# Reading a Minibinder Interface on Arginine Decarboxylase Proenzyme, Mutation by Mutation

The target is arginine decarboxylase proenzyme from Thermoprotei, possibly just one domain of it.

Target sequence: MERREDVIVGKHVYGSLYGVPREKATDEEYLRGVVVRAAESAGATVHAVNSWTIPGEKGGVSVIVLVLESHLALHTWPEYDYATFDIYTCGEHTDPWKAFELLLSELKPRKYTVHYVDRSQEKTVLEAQPRR

Starting binder, a minibinder of 83 residues: NEDEVLTRRDLSRLINQMHALAYARAAQVTPGAQPEVMRLLKEYRNRVRRARTLTVREGRERLQALLDGLQRIYEADLEARRQ

Predicted starting complex, target first:
Amino acid sequence: MERREDVIVGKHVYGSLYGVPREKATDEEYLRGVVVRAAESAGATVHAVNSWTIPGEKGGVSVIVLVLESHLALHTWPEYDYATFDIYTCGEHTDPWKAFELLLSELKPRKYTVHYVDRSQEKTVLEAQPRR
Amino acid sequence: NEDEVLTRRDLSRLINQMHALAYARAAQVTPGAQPEVMRLLKEYRNRVRRARTLTVREGRERLQALLDGLQRIYEADLEARRQ
Repeated sequence: MERREDVIVGKHVYGSLYGVPREKATDEEYLRGVVVRAAESAGATVHAVNSWTIPGEKGGVSVIVLVLESHLALHTWPEYDYATFDIYTCGEHTDPWKAFELLLSELKPRKYTVHYVDRSQEKTVLEAQPRR
Repeated sequence: NEDEVLTRRDLSRLINQMHALAYARAAQVTPGAQPEVMRLLKEYRNRVRRARTLTVREGRERLQALLDGLQRIYEADLEARRQ
């Protein structure tokens, strides 16, 4: 017998940031720390951190933080006054909105967009549950 | 069925959707109105957390009430800017 309570939970908060101060958007070491702290604030356990600074006008900083079963990412394009972020956490105890709040408080964008997608495994074929 | 009781997972989804609505609205208002947006989010989120059970209908009603309140904040903020 298959229990519905043991399905995979996925919480994906993502979006764009505009107007992150240039001194922050170009600082790879600072941005690594921000994304790690964001992961920790969400209650996720950090497993690995990777980052890269890409040179040139379309360059910028990229940070990928691998957490248990999921990830966070931040990409900046300072010359375009633009950045993107992804916060994907799978533990039931995790709160991706705390990571999002930390990103806003640290990066202080002039403007942002944000979206949420529930990426949990569906209970479909054999049982129904309330739908949203 | 609107009388069906929301599961724990459904309540978590409802709270996540409330955050999405509130933060999207916060991006559209002036800084002076942002605290009111966040207070409204906290109020509605707490109502869900304190509820012993919620039906589908009740969950939708709470989500709609939050949306309506956020709209009123937005409209007041917009009107203040036009003055």

Every structure and every binding outcome below comes from computational prediction; nothing here has been measured in the lab.

## D10E + A20G + A24Q

The first variant changes three positions on the binder's helix 1. Once D10E + A20G + A24Q is considered, binding to the target is expected to increase relative to the starting design, so this variant becomes the parent.

D10 has no steady contact with the target, while E10 forms a salt bridge with target R4. A24 hardly meets V114; Q24 packs against it and hydrogen-bonds to its backbone. A20 packs on W97, and G20 gives most of that up. The binder also shifts, and N16 loses a hydrogen bond to Y116. The new polar contacts probably outweigh the losses, though the three mutations can't be separated.

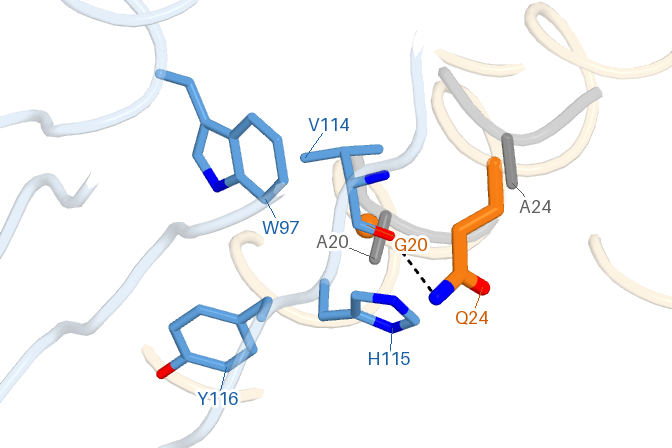
Binder mutations A24Q and A20G near target residues W97, V114, H115 and Y116, with the old side chains in gray, the new ones in orange and the target in blue. Here and below, any dashes link polar atoms that lie close in one sampled model; the text goes by what most predictions agree on, which may be fewer bonds.

## Q17D + A27L

Both positions are on helix 1. The grip of the Q17D + A27L variant on the target is predicted to loosen severely, and the parent stays.

In the parent, Q17 packs on Y116 and A27 packs on Y112. With both changed, the model can't settle on a reliable placement for the binder, so there are no new contacts to read. One possible reason is size: leucine is much bulkier than the alanine that sits against Y112. Q17D may contribute too.

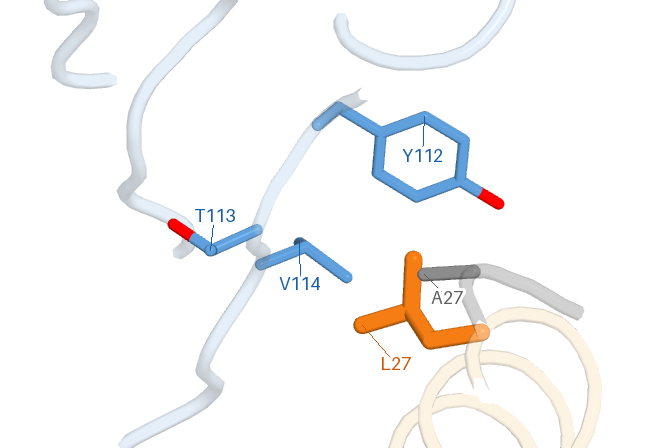
Binder mutation A27L near target residues Y112, T113 and V114.

## N16M + Y23V

Next come two more helix 1 positions that face the target. Predicted binding after N16M + Y23V is far worse than that of the parent, which is kept.

N16 hydrogen-bonds to W97 and packs on Y116. Y23 does more: it packs on W97, F100 and E101, hydrogen-bonds to E101, and makes a backbone hydrogen bond to Y112. The variant has no trustworthy docked arrangement. Valine has neither an aromatic ring nor a hydroxyl, so it likely can't replace Y23's side-chain contacts, but the pair doesn't show how much N16M matters.

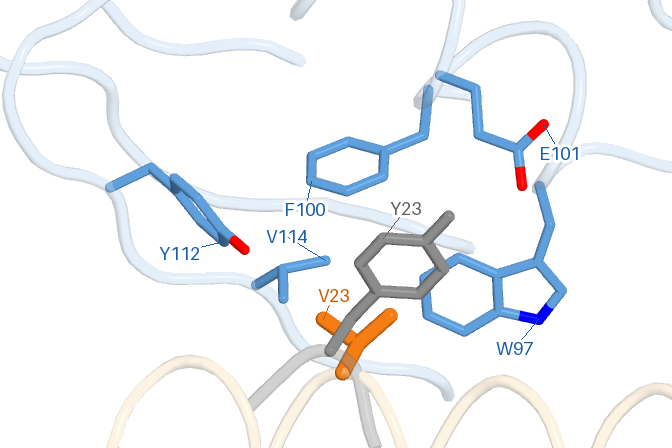
Binder mutation Y23V near target residues W97, F100, E101, Y112 and V114.

## N16Y + Q24Y + A27Y

This variant places three tyrosines along helix 1. Under N16Y + Q24Y + A27Y, binding to the target is predicted to be far worse, and the parent is unchanged.

The parent residues are modest in size: N16 contacts W97 and Y116, Q24 holds the V114 backbone, and A27 rests on Y112. Once they are replaced, the predicted complex loses its definition. Three large rings are probably too much bulk for this surface, although the result doesn't say which one does the harm.

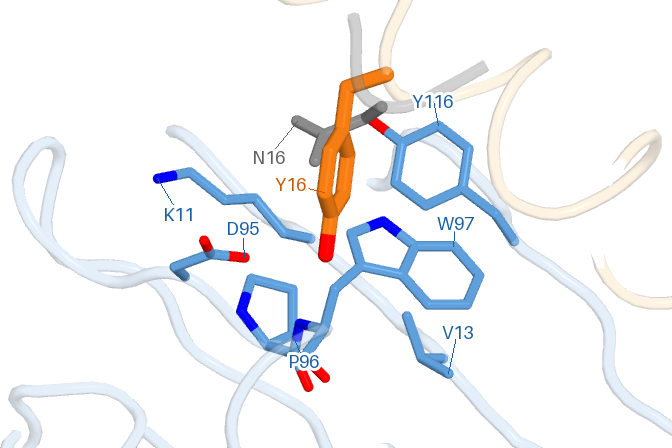
Binder mutation N16Y, laid onto the parent's pose, near target residues K11, V13, D95, P96, W97 and Y116.

## R9I + Y23G

R9 sits near the start of helix 1, and Y23 lies further along it. Once R9I + Y23G is considered, binding is expected to decrease relative to the parent, which remains the reference.

R9 packs on target E5 and hydrogen-bonds to its backbone. I9 still packs on E5 and adds E92, but the hydrogen bond is gone. G23 keeps only a faint contact with V114 in place of tyrosine's broad set. The pose shifts, and Q24 loses its hold on V114, while R13 gains packing on S120. Glycine has no side chain to fill the space tyrosine leaves, which probably accounts for part of the loss.

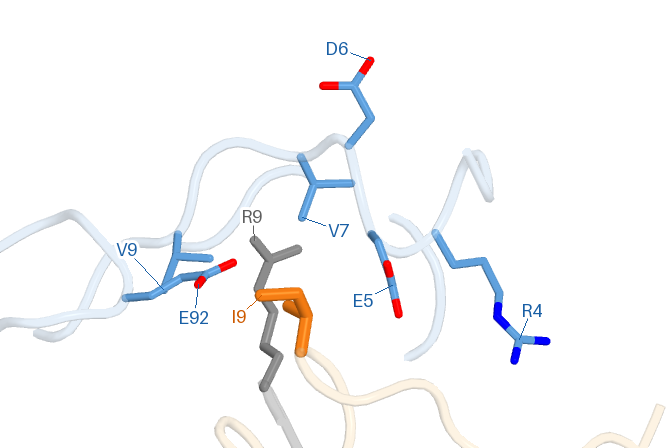
Binder mutation R9I near target residues R4, E5, D6, V7, V9 and E92.

## Y23V + A26Y

Here Y23V returns with a different partner. The grip of the Y23V + A26Y variant is predicted to loosen drastically, so the parent carries on.

A26 only grazes Y112, whereas Y23 is one of the parent's best-connected residues, reaching W97, F100, E101 and Y112. The variant yields no dependable pose. Losing the aromatic ring at 23 is a plausible cause, and the added bulk at 26 is another.

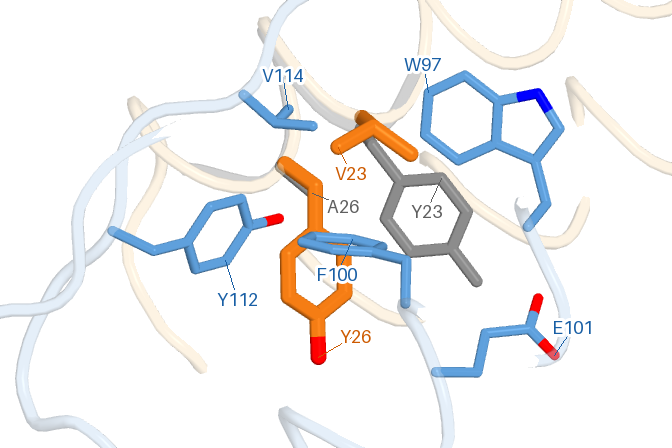
Binder mutations Y23V and A26Y, laid onto the parent's pose, near target residues W97, F100, E101, Y112 and V114.

## R9L + G20W

This variant puts a greasy side chain at 9 and a large aromatic one at 20. Predicted binding after R9L + G20W is about on par with that of the parent, so the parent is retained.

L9 gives up the contacts with E5 and packs on V9 and S120 instead. W20 packs on W97, V114, H115 and Y116, and hydrogen-bonds to the V114 backbone. That gain has a cost: Q24 loses its own contacts with V114. Y23 also picks up packing on L104. The level result probably reflects gains and losses that roughly cancel.

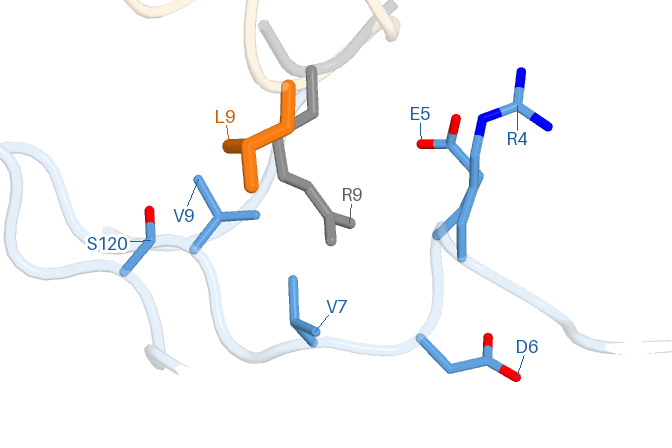
Binder mutation R9L near target residues R4, E5, D6, V7, V9 and S120.

## R9F + N16L

Position 9 now takes an aromatic residue, and position 16 a leucine. Under R9F + N16L, binding is predicted to be far worse, and the parent holds its place.

The parent's R9 contacts E5, and its N16 hydrogen-bonds to W97 and packs on Y116. Neither replacement has a pose that can be relied on. Both mutations remove polar side chains, so lost hydrogen bonding may be to blame, but the split between them is unknown.

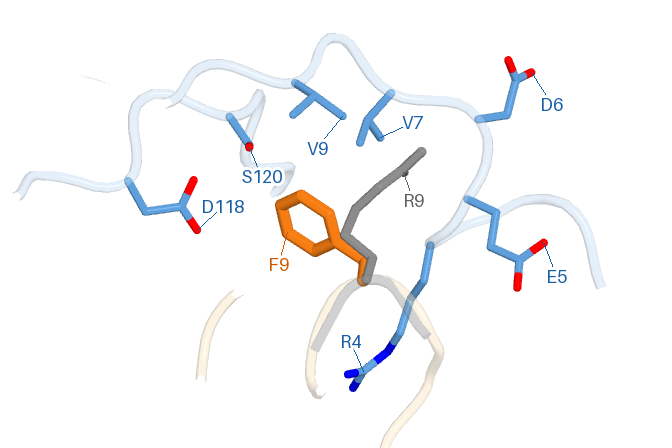
Binder mutation R9F, laid onto the parent's pose, near target residues R4, E5, D6, V7, V9, D118 and S120.

## T7Y + R13H + N16V

T7 lies in the loop before helix 1, while R13 and N16 are on the helix. Once T7Y + R13H + N16V is considered, binding is expected to fall sharply relative to the parent, which stays.

T7 has only a marginal contact with R4. R13 packs on D118 and forms a salt bridge with it, and N16 contacts W97 and Y116. No credible complex emerges from the variant. Valine can't make N16's side-chain hydrogen bond, which may be part of the problem, but the trio hides the individual effects.

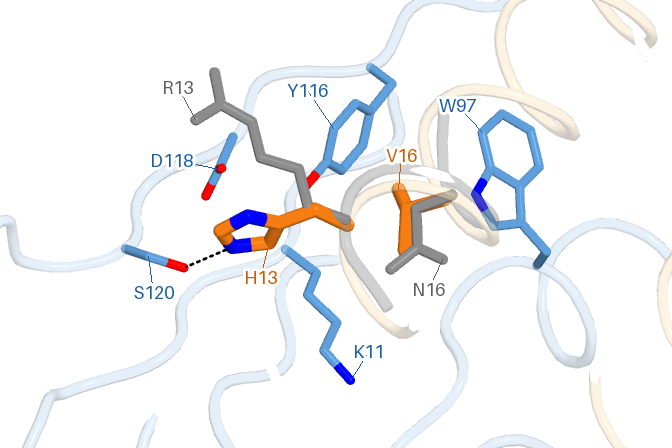
Binder mutations N16V and R13H near target residues K11, W97, Y116, D118 and S120.

## R13H + N16M

R13H reappears, this time with methionine at 16. The grip of the R13H + N16M variant on the target is predicted to tighten, and it becomes the new parent.

H13 gives up the salt bridge with D118 but packs on Y116, D118 and T124 and hydrogen-bonds to Y116. M16 packs on K11, P96, W97 and Y116, with a backbone hydrogen bond to W97. The pose shifts, bringing in the loop before helix 1: E4 pairs with R3, V5 makes a backbone hydrogen bond to R3, and L6 packs on L126. Methionine's longer, nonpolar side chain probably suits the surface around W97.

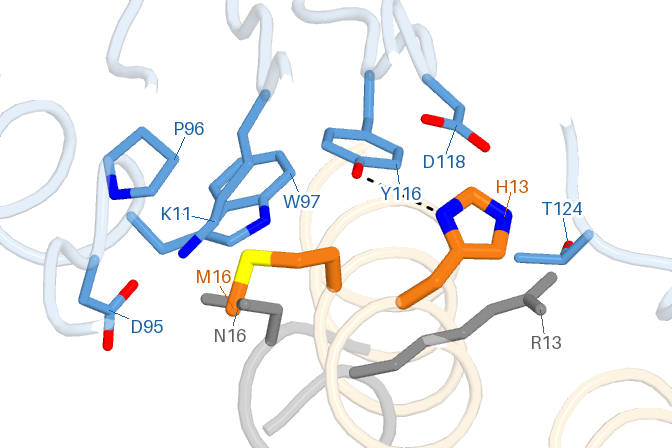
Binder mutations N16M and R13H near target residues K11, D95, P96, W97, Y116, D118 and T124.

## M16N + Q24R + D68E

This variant restores asparagine at 16 and changes Q24 and, on helix 3, D68. Predicted binding after M16N + Q24R + D68E is worse than that of the parent, which is kept.

N16 regains a side-chain hydrogen bond to W97 but loses packing on K11 and P96. R24 still packs on V114 without the backbone hydrogen bond. D68 forms a salt bridge with R131, and E68 has no steady contact. Q17 gains a hydrogen bond to the L126 backbone. The lost salt bridge is a likely contributor, but not an isolated one.

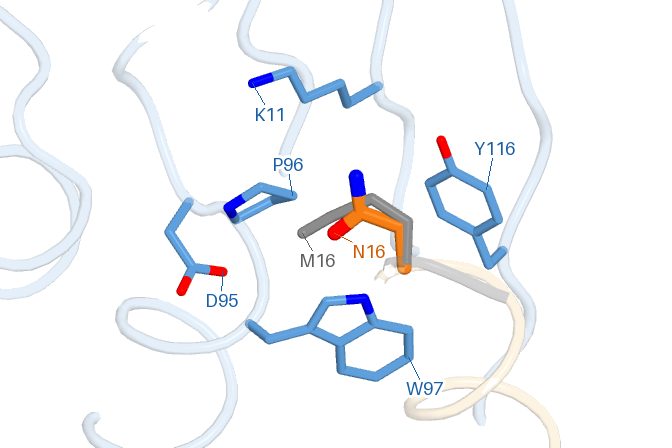
Binder mutation M16N near target residues K11, D95, P96, W97 and Y116.

## M16L + H19Y + A26L

All three positions are on helix 1. Under M16L + H19Y + A26L, binding is predicted to be much worse, and the parent is unaffected.

M16 covers K11, P96, W97 and Y116, H19 packs on W97, and A26 merely brushes Y112. The model finds no convincing pose for the variant. Added bulk at 19 and 26 may crowd the interface, but the contacts can't confirm it.

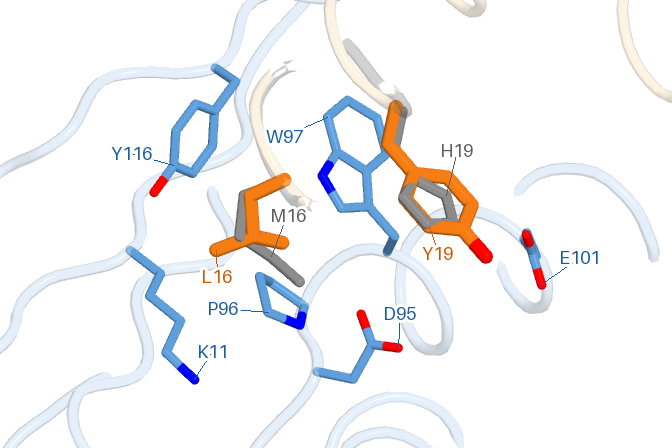
Binder mutations M16L and H19Y, laid onto the parent's pose, near target residues K11, D95, P96, W97, E101 and Y116.

## E10D + L67S

E10 is on helix 1 and L67 on helix 3. Once E10D + L67S is considered, binding is expected to decrease relative to the parent, which remains in place.

In the current pose, E10 forms a salt bridge with R3 and packs on R3 and T124. D10 keeps the salt bridge but loses the packing, plausibly because its side chain is shorter. L67 lightly touches A128, Q129 and P130, and S67 has no steady contact. Contacts made by T7, R9 and V56 disappear as well.

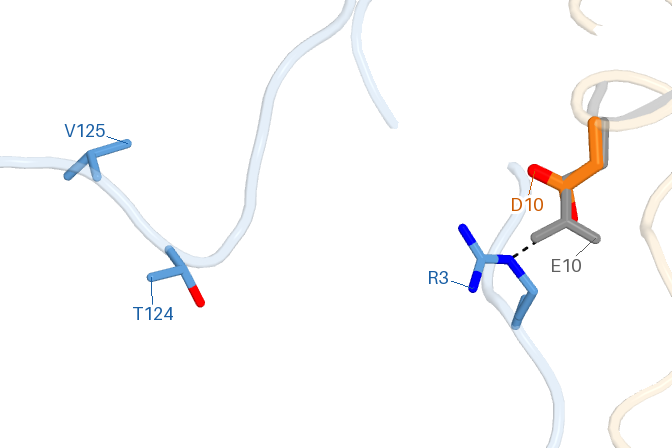
Binder mutation E10D near target residues R3, T124 and V125.

## L6V + E10Y

This pair changes the loop residue L6 and, again, E10. The grip of the L6V + E10Y variant is predicted to loosen greatly, and the parent stands.

L6 packs on L126, and E10 pairs with R3. The variant has no well-defined binding mode. Tyrosine lacks the negative charge that pairs with R3, a likely weakness, though L6V may also matter.

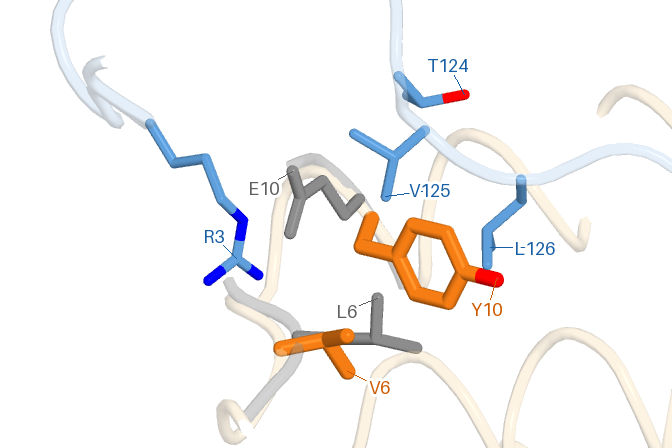
Binder mutations E10Y and L6V, laid onto the parent's pose, near target residues R3, T124, V125 and L126.

## H13E + Q17R

Two neighboring stretches of helix 1 change here, one gaining an acid and the other a base. Predicted binding after H13E + Q17R is better than that of the parent, and this variant takes over.

E13 keeps H13's hydrogen bond to Y116 and its packing on Y116, D118 and T124, despite sitting near the like-charged D118. R17 keeps Q17's packing on Y116 and adds a hydrogen bond to the L126 backbone. R60 gains packing on L126, while R9 loses a hydrogen bond to the R4 backbone. The extra reach of R17 probably helps; E13's charge is harder to explain from the contacts.

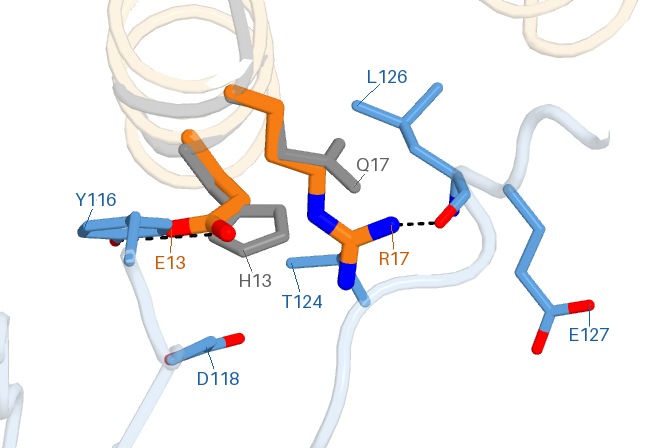
Binder mutations H13E and Q17R near target residues Y116, D118, T124, L126 and E127.

## T7L + H19S

T7 is in the loop, and H19 is on helix 1. Under T7L + H19S, binding is predicted to be far worse, so the parent remains.

T7 now hydrogen-bonds to E5 and packs on it; L7 has no steady contact. S19 still packs on W97. The pose shifts, costing E4 and V5 their contacts with R3 and L6 its packing on L126. Q24 gains a hydrogen bond to H115, and R45 gains a salt bridge with D95 and packing on W97. Leucine can't make threonine's side-chain hydrogen bond, which may help loosen the loop.

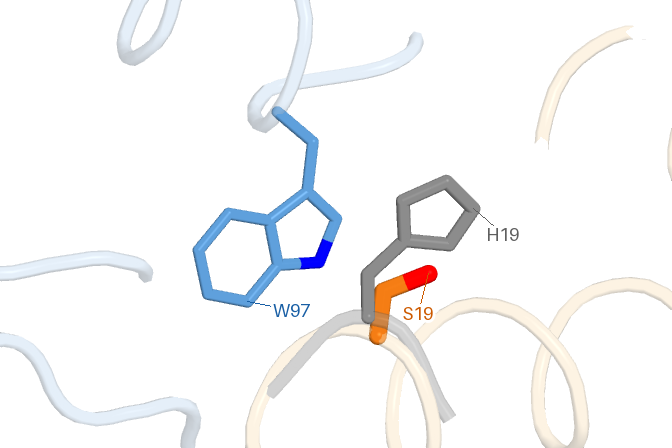
Binder mutation H19S near target residue W97.

## T7L + H19S + N46D

The same pair returns with N46D on helix 2. Once T7L + H19S + N46D is considered, binding is expected to drop steeply relative to the parent, which is kept.

Neither N46 nor D46 touches the target steadily. L7 again lacks contact, and S19 still packs on W97. The pose shifts, and L6, R8 and R9 lose contacts with L126, E92 and the E122 backbone. The shared pair is probably the main burden, since N46D lies away from the contacts.

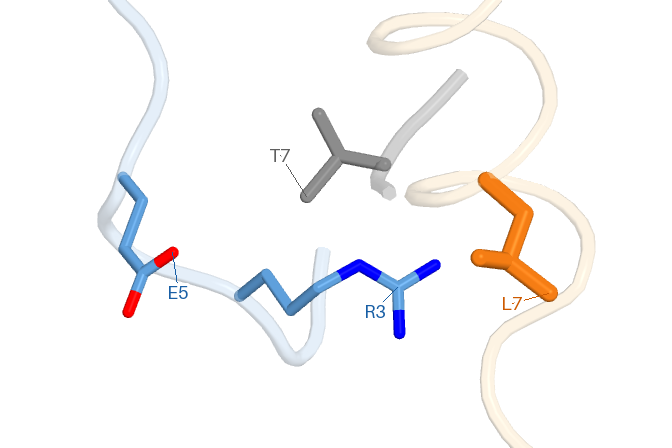
Binder mutation T7L near target residues R3 and E5.

## T7L + H19S + R62L

This time the pair is joined by R62L on helix 3. The grip of the T7L + H19S + R62L variant is predicted to loosen badly, and the parent is not replaced.

The binder adopts a different pose, in which neither L7 nor S19 has a steady contact. Position 62 has none before or after. The shared pair is again the likelier source of trouble, but T7L and H19S are never tested apart.

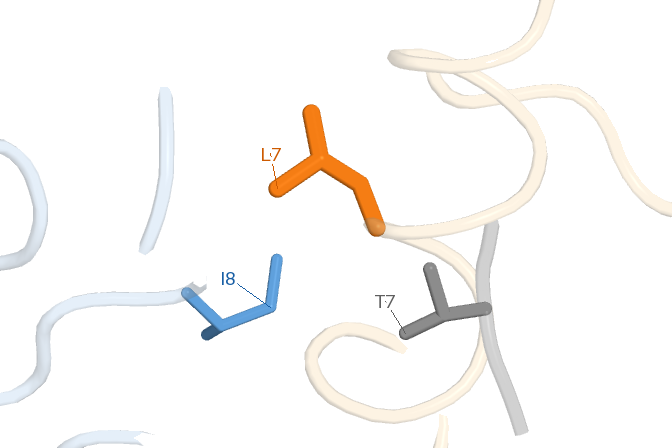
Binder mutation T7L near target residue I8, with the old binder laid onto the new pose.

## The best design

The best predicted binder is the H13E + Q17R variant, expected to bind far better than the starting design. It differs from the start by D10E, R13E, N16M, Q17R, A20G and A24Q.

Final binder sequence: NEDEVLTRRELSELIMRMHGLAYQRAAQVTPGAQPEVMRLLKEYRNRVRRARTLTVREGRERLQALLDGLQRIYEADLEARRQ

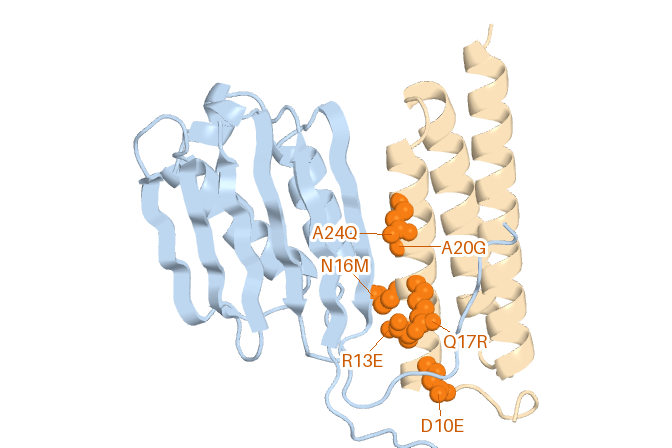
The whole final complex, with the target in pale blue, the binder in pale orange and the side chains that differ from the start as orange spheres.

## What this target wants from a binder

The predictions favor a helix 1 that lies against W97, Y112, V114 and Y116, supported by the loop before it and by helix 3. Most mutations were tested in combination, so these lessons are leanings.

Position 23 favors tyrosine, which reaches W97, F100, E101 and Y112. Valine and glycine there always accompany losses. Position 16 favors methionine in the later pose; asparagine is workable, while tyrosine, leucine and valine appear only in failing combinations. Position 24 favors glutamine, which holds the V114 backbone.

Position 10 favors an acid facing R3 or R4, with glutamate looking better than aspartate. Position 17 favors arginine, and position 13 accepts several polar side chains. On helix 3, D68 is worth keeping for its salt bridge with R131.

Small residues look safest at 26 and 27, where every larger one coincides with a collapse. Position 20 is more forgiving, taking alanine, glycine or tryptophan. It also seems wise to keep T7 and H19, and to avoid phenylalanine at 9, although none of these has been tested alone.